Engineer: The target is the sugar-specific transcriptional regulator TrmB from Haloferacales, possibly just one domain: MQQTVPTIEVPGELNSPAAKLVYLYLTTHDGASITDLQDGLEMKKISLYSILGTLSKRGFVRQDEERYHIAN

The starting binder is this nanobody: QVQLQESGGGSVQPGGSLTLSCAASGYTARIVLSGWFRQAPGKENEGVAAIVAKDGSSTYADSVKGRFTISRDNAKDTVYLRMNSLKPEDTAIYYCASWRRDAEDDEFHEYWGQGTQVTVSS

How does it sit?

Analyst: Every structure and outcome here is a computer prediction, not a measurement. Numbering runs sequentially along each chain, without an antibody scheme. Binder Val32 and Leu33 in CDR1, with Trp99 and Phe108 in CDR3, cover a helical target patch around Leu21. CDR2 meets target Tyr25 to His29, while CDR3 also reaches target Lys20 and Glu42 to Ser47.

Engineer: Take A50S, D55K, D106R and E110R. Ala50 grazes target Thr28, Asp55 hydrogen-bonds to His29, Asp106 to Lys44 and Ser47, and Glu110 forms a salt bridge with Lys20. Is this variant a stronger or weaker candidate?

Analyst: Far weaker, by prediction, with no reliable pose. Three charges reverse, two near target lysines, so repulsion is plausible.

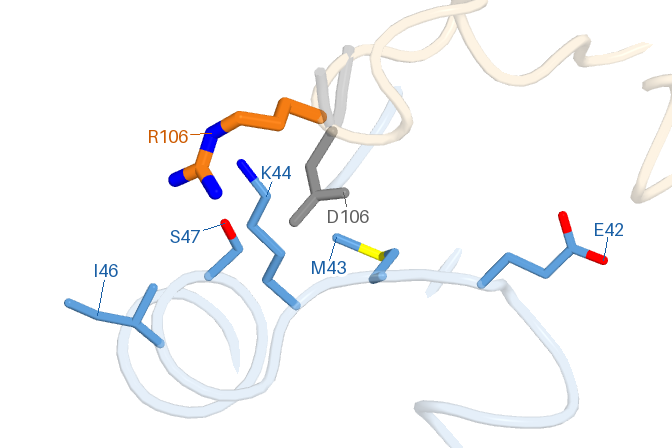
D106R overlaid on the earlier pose near target Lys44 and Ser47, with the old side chain gray, the new orange and target residues blue. In every panel, a dashed line is a polar contact in that particular model; the discussion ignores those that don't recur across predictions.

Engineer: Do A50G, S57T, E104I and E110K make it stickier? Besides those Ala50 and Glu110 contacts, Ser57 hydrogen-bonds to target His29; Glu104 has no lasting partner.

Analyst: No, it is predicted to be far less sticky, and cannot be placed confidently. Lysine facing target Lys20 is one suspect among four.

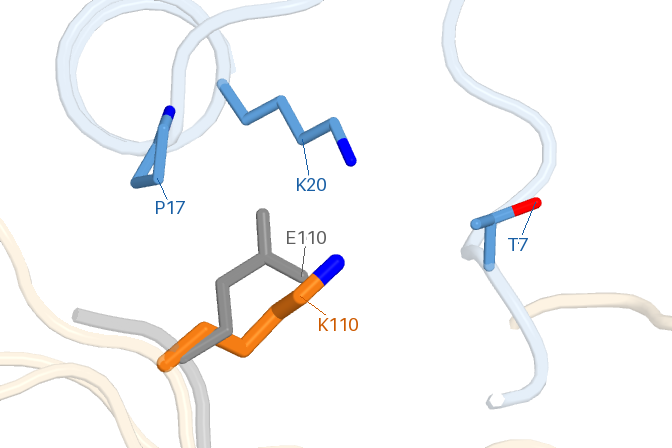
E110K overlaid on the earlier pose, beside target Pro17 and Lys20.

Engineer: Imagine T59Y with F108W. Thr59 rests on target Thr27 and Thr28, Phe108 on Pro17, Ala18, Leu21 and Met43. How would affinity compare?

Analyst: Much lower in the model, with no dependable pose. Either larger side chain might crowd a snug site.

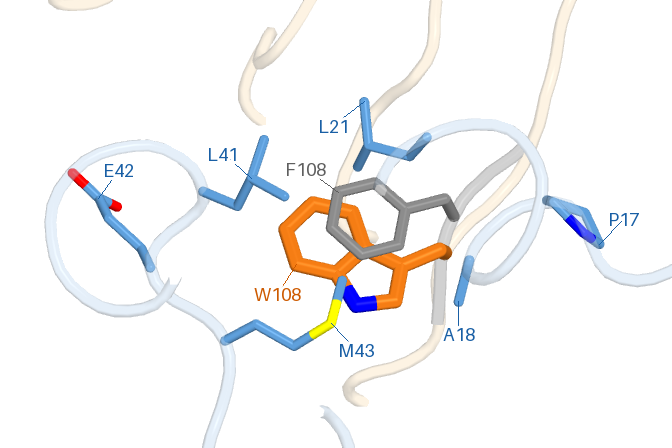
F108W among target Pro17, Ala18, Leu21 and Met43.

Engineer: If I introduce D106Q and E110W, replacing the acids at target Lys44 and Lys20, does binding go down?

Analyst: Yes, predicted binding drops sharply and the pose is uncertain. Losing the Lys20 salt bridge may contribute.

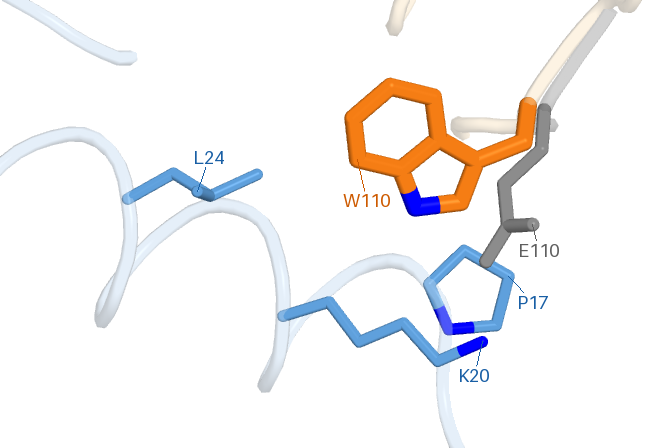
E110W overlaid on the earlier pose, near target Lys20 and Leu24.

Engineer: After S57W alone, at the serine bonded to target His29, does it bind more or less avidly?

Analyst: Less avidly, the model suggests. Tryptophan lies against His29 without the hydrogen bond, and perhaps its double ring fits this edge poorly. The start remains the best design so far.

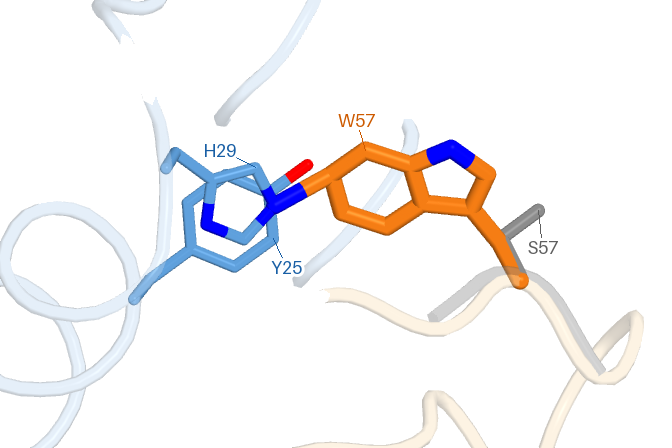
S57W near target Tyr25 and His29, with the old binder overlaid on the new pose.

Engineer: Would D106Q with F108Y be stronger or weaker? Asp106 holds target Lys44 and Ser47, and Phe108 covers Leu21 and Met43.

Analyst: Stronger, by prediction, so both carry forward. Gln106 only brushes Lys44. Tyr108 keeps most of the packing and hydrogen-bonds to the target backbone at Leu41, Glu42 and Met43. Binder Thr59 also gains a backbone bond to target Thr27. A hydroxyl anchoring the ring is an attractive explanation, but neither substitution is isolated.

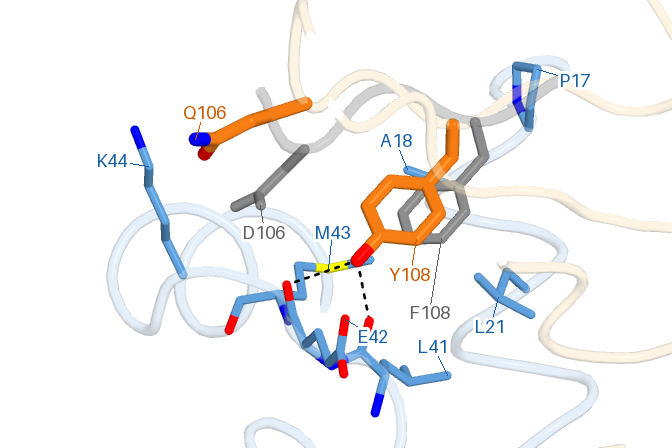
F108Y and D106Q beside target Leu21 and Leu41 to Lys44.

Engineer: Do L33P, S57K, W99F and Y108F make that design stickier? Leu33 and Trp99 sit on target Leu21 and Leu24, Ser57 bonds to His29, and Tyr108 has those backbone bonds.

Analyst: No, far less sticky as computed, without a trustworthy pose. Proline could distort CDR1, and both phenylalanines give up hydrogen-bond donors.

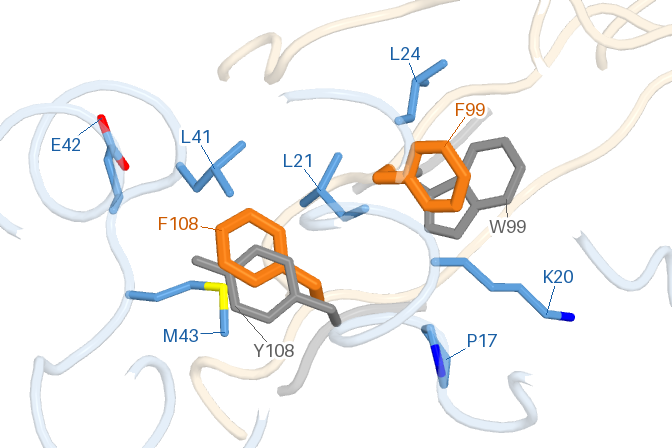
Y108F and W99F near target Pro17, Leu21 and Leu41 to Met43.

Engineer: Imagine L33D, S58A, Q106L and Y108N instead. Leu33 and Tyr108 share target Leu21, while Ser58 skims Thr28 and Gln106 skims Lys44. How does affinity compare?

Analyst: Predicted affinity is much lower, and no clear pose emerges. Aspartate and asparagine probably make poor cover for a hydrophobic patch.

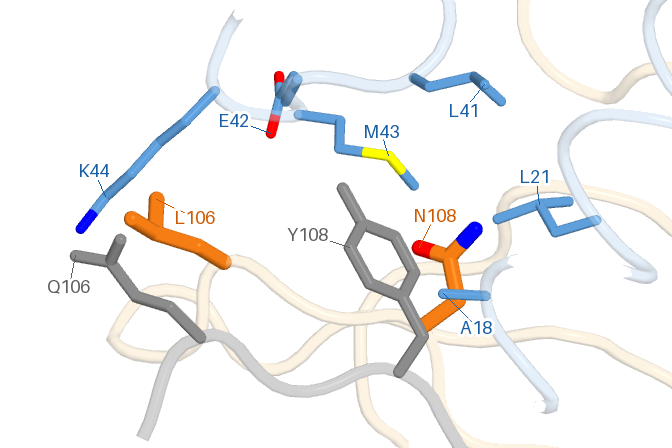
Y108N and Q106L overlaid on the earlier pose, near target Leu21, Met43 and Lys44.

Engineer: Arg30 in CDR1 just reaches target Glu42. With R30S, does binding go down?

Analyst: No, it holds steady in the model, so the substitution is not kept. Serine has no stable contact, while binder Gln106 gains a bond to target Lys44. The arginine seems dispensable.

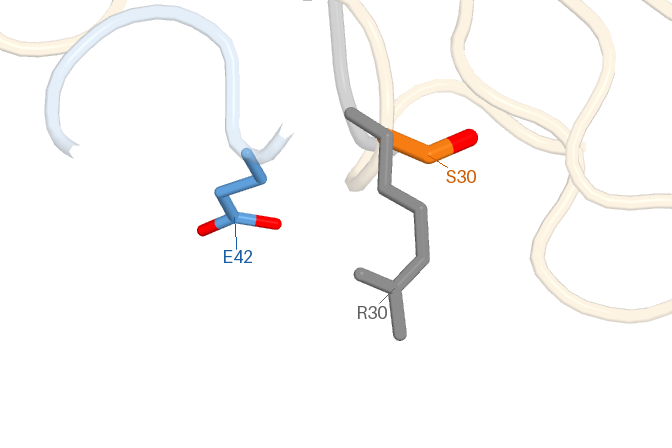
R30S near target Glu42.

Engineer: Consider R30H, V52H, T59L and W99F. Arg30 grazes target Glu42, Val52 meets Tyr25, Thr28 and His29, Thr59 bonds to Thr27, and Trp99 spans Pro17 to Leu24. More or less avid?

Analyst: Much less avid, by prediction. His30 bonds to target Glu42 and His52 to Thr28, but Leu59 loses the Thr27 bond. Phe99 loses target Lys20, Leu24 and a backbone bond to Pro17. The new polar contacts apparently cannot make up for the losses.

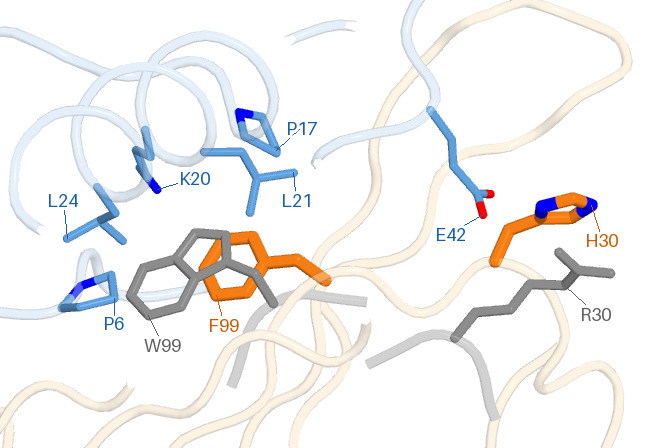
W99F and R30H with target Pro17, Leu21, Leu24 and Glu42.

Engineer: Would V32Y with E110A be stronger or weaker? Val32 touches target Leu21 and Leu41, and Glu110 pairs with Lys20.

Analyst: Far weaker in the prediction, with the pose unresolved. Crowding by tyrosine, the missing salt bridge, or both could be responsible.

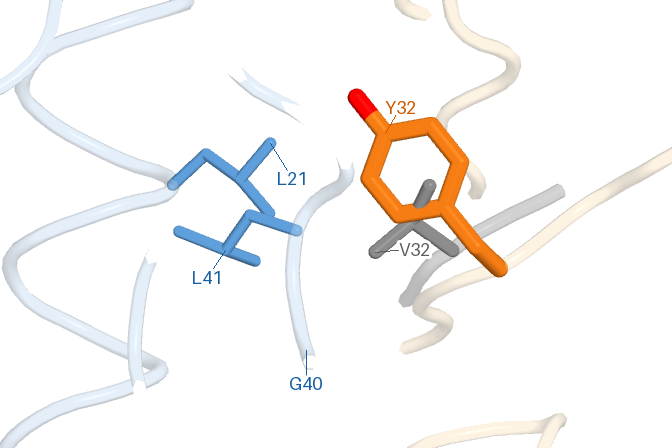
V32Y beside target Leu21, Gly40 and Leu41.

Engineer: Do R30S, A53M, S57A and D105T make it stickier? Arg30 grazes target Glu42 and Ser57 bonds to His29; Ala53 and Asp105 have no regular partners.

Analyst: Yes, it is modelled as stickier, and all four join the best design so far. Ala57 lightly touches target Thr28 and His29, and the others make no lasting contact. The contacts don't explain the gain, though the Ser57 bond appears optional.

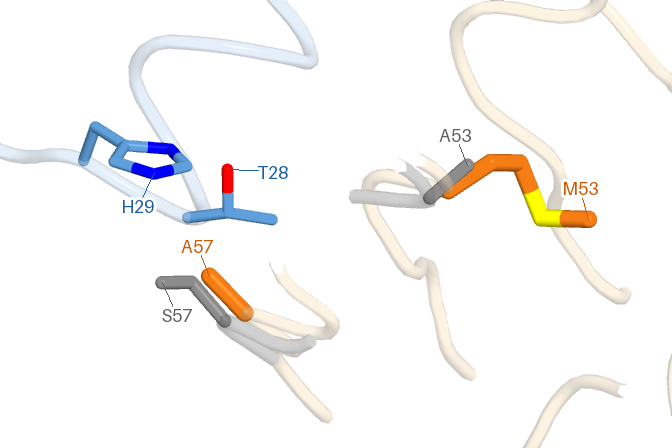
S57A and A53M near target Thr28 and His29.

Engineer: Imagine adding A57Y and H109F. Ala57 brushes target Thr28 and His29, and His109 in CDR3 brushes Pro17. How would affinity compare?

Analyst: Predicted affinity is comparable, so neither stays. Tyr57 rests on His29, Phe109 remains marginal, and binder Tyr108 picks up Pro17. Position 57 can apparently accommodate some rings.

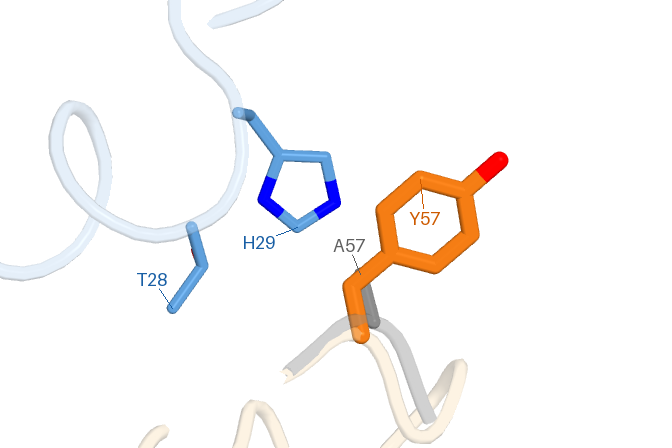
A57Y beside target Thr28 and His29.

Engineer: If I introduce only H109W, at that light contact with target Pro17, does binding go down?

Analyst: No, computed binding goes up, and Trp109 is kept. It still hardly touches Pro17, and binder Lys54 loses a backbone bond to target Asp39. Binder Tyr108 gains Pro17, but it did so in the previous variant without benefit, so the cause is unclear.

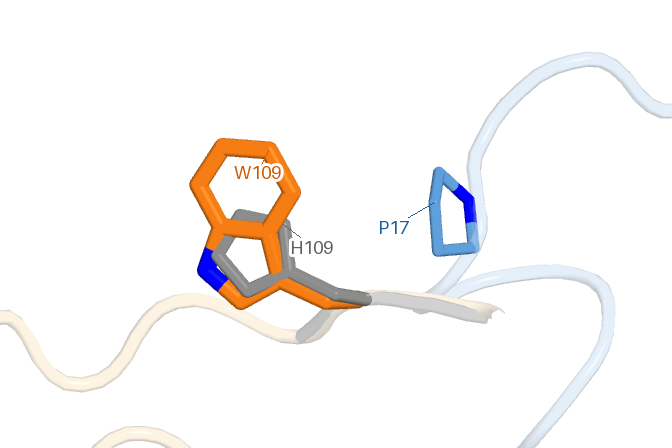
H109W near target Pro17.

Engineer: Asp55 hydrogen-bonds to target His29. After D55S, is binding more or less avid?

Analyst: Less avid, the model indicates. Serine makes no steady contact, and binder Val52 loses His29 too. The longer, charged aspartate probably helps hold CDR2 against that histidine.

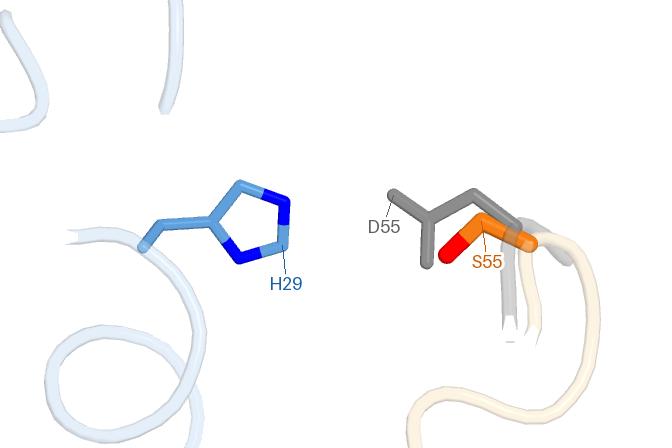
D55S near target His29.

Engineer: Would Q106G with W109Y be stronger or weaker? Gln106 now bonds to target Lys44, and Trp109 skims Pro17.

Analyst: Neither; it is predicted to be equivalent and is set aside. Glycine loses the bond and tyrosine still skims Pro17, suggesting the Lys44 contact is not essential.

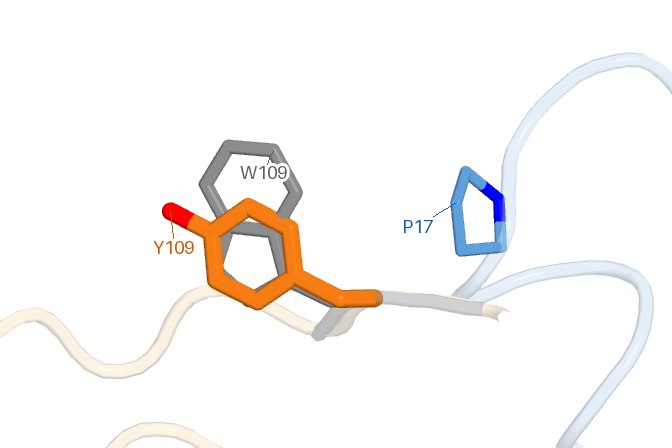
W109Y near target Pro17.

Engineer: Ser58 in CDR2 only grazes target Thr28. Does S58Y make the binder stickier?

Analyst: No, about equally sticky by prediction, so serine stays. Tyrosine also just grazes Thr28, so its extra surface probably goes unused.

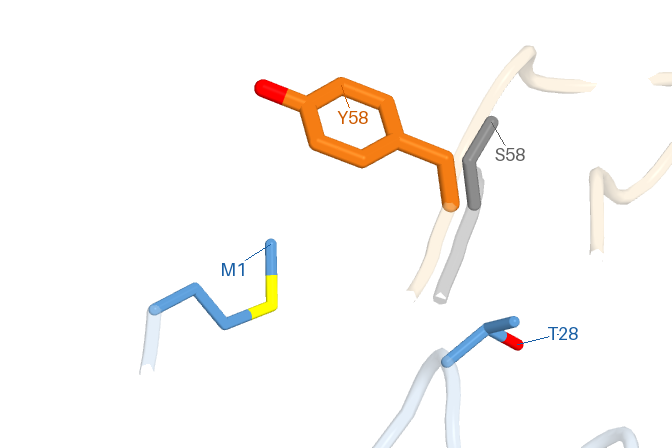
S58Y with target Met1 and Thr28.

Engineer: Imagine L33K, V52T, T59R and Y108I. Leu33 and Tyr108 cover target Leu21, Val52 covers Tyr25, and Thr59 meets Ile8, Thr27 and Thr28. How does affinity compare?

Analyst: Far lower as modelled, with no convincing pose. Two charges enter closely packed sites and the tyrosine's bonds go, any of which could hurt.

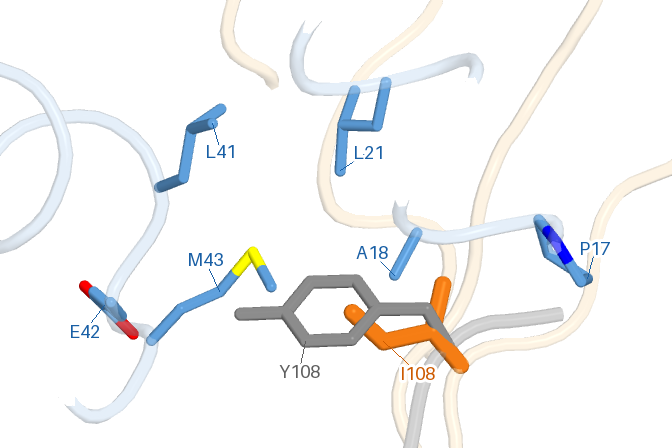
Y108I among target Pro17, Leu21 and Leu41 to Met43.

Engineer: With L33I, R101G, Y108F and E110R, does binding go down? Leu33 touches target Leu21 and Leu24, Arg101 pairs with Glu42, Tyr108 bonds to Leu41 and Glu42, and Glu110 pairs with Lys20.

Analyst: Yes, predicted binding falls steeply, and the pose is unreliable. Removing two salt bridges and the hydroxyl together probably strips away too much anchoring.

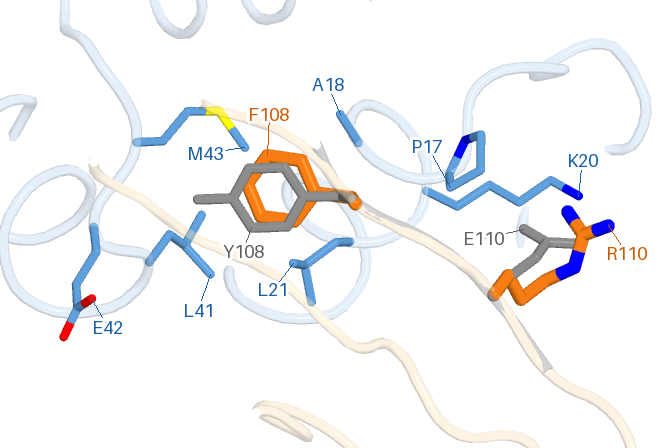
Y108F and E110R overlaid on the earlier pose, near target Lys20, Leu21 and Glu42.

Engineer: Which design is best overall?

Analyst: The one carrying R30S, A53M, S57A, D105T, D106Q, F108Y and H109W. It has a confident modelled interface and is predicted to bind far better than the start: QVQLQESGGGSVQPGGSLTLSCAASGYTASIVLSGWFRQAPGKENEGVAAIVMKDGASTYADSVKGRFTISRDNAKDTVYLRMNSLKPEDTAIYYCASWRRDAETQEYWEYWGQGTQVTVSS

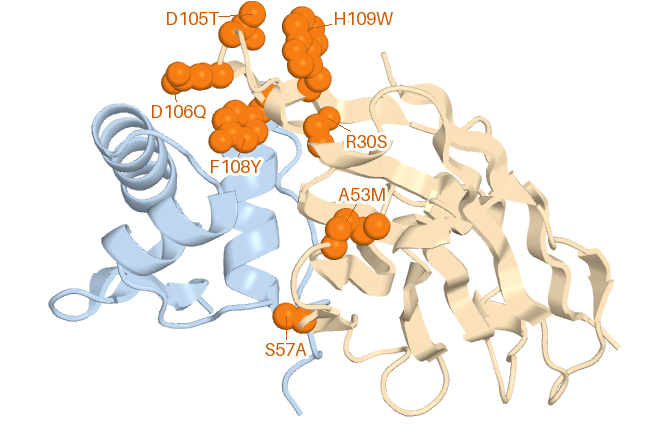
The final complex, target pale blue and binder pale orange, with side chains that differ from the start as orange spheres.

Engineer: What does this target want from a binder?

Analyst: The predictions favor hydrophobic cover for target Pro17, Leu21 and Leu24, supplied by binder Val32, Leu33, Trp99 and Tyr108, with the last two also bonding to the target backbone. Around that core, they favor binder Glu110 opposite target Lys20, Arg101 opposite Glu42, Asp55 at His29, and compact Val52 and Thr59 around Thr28. Binder positions 30, 58 and 106 look more forgiving, and tryptophan helps at 109 for unclear reasons.

They disfavor serine at 55, tryptophan at 57, charges in the hydrophobic core and loss of the acid at 110. The last two warnings, like most of the core assignments, rest on combined substitutions and are less certain.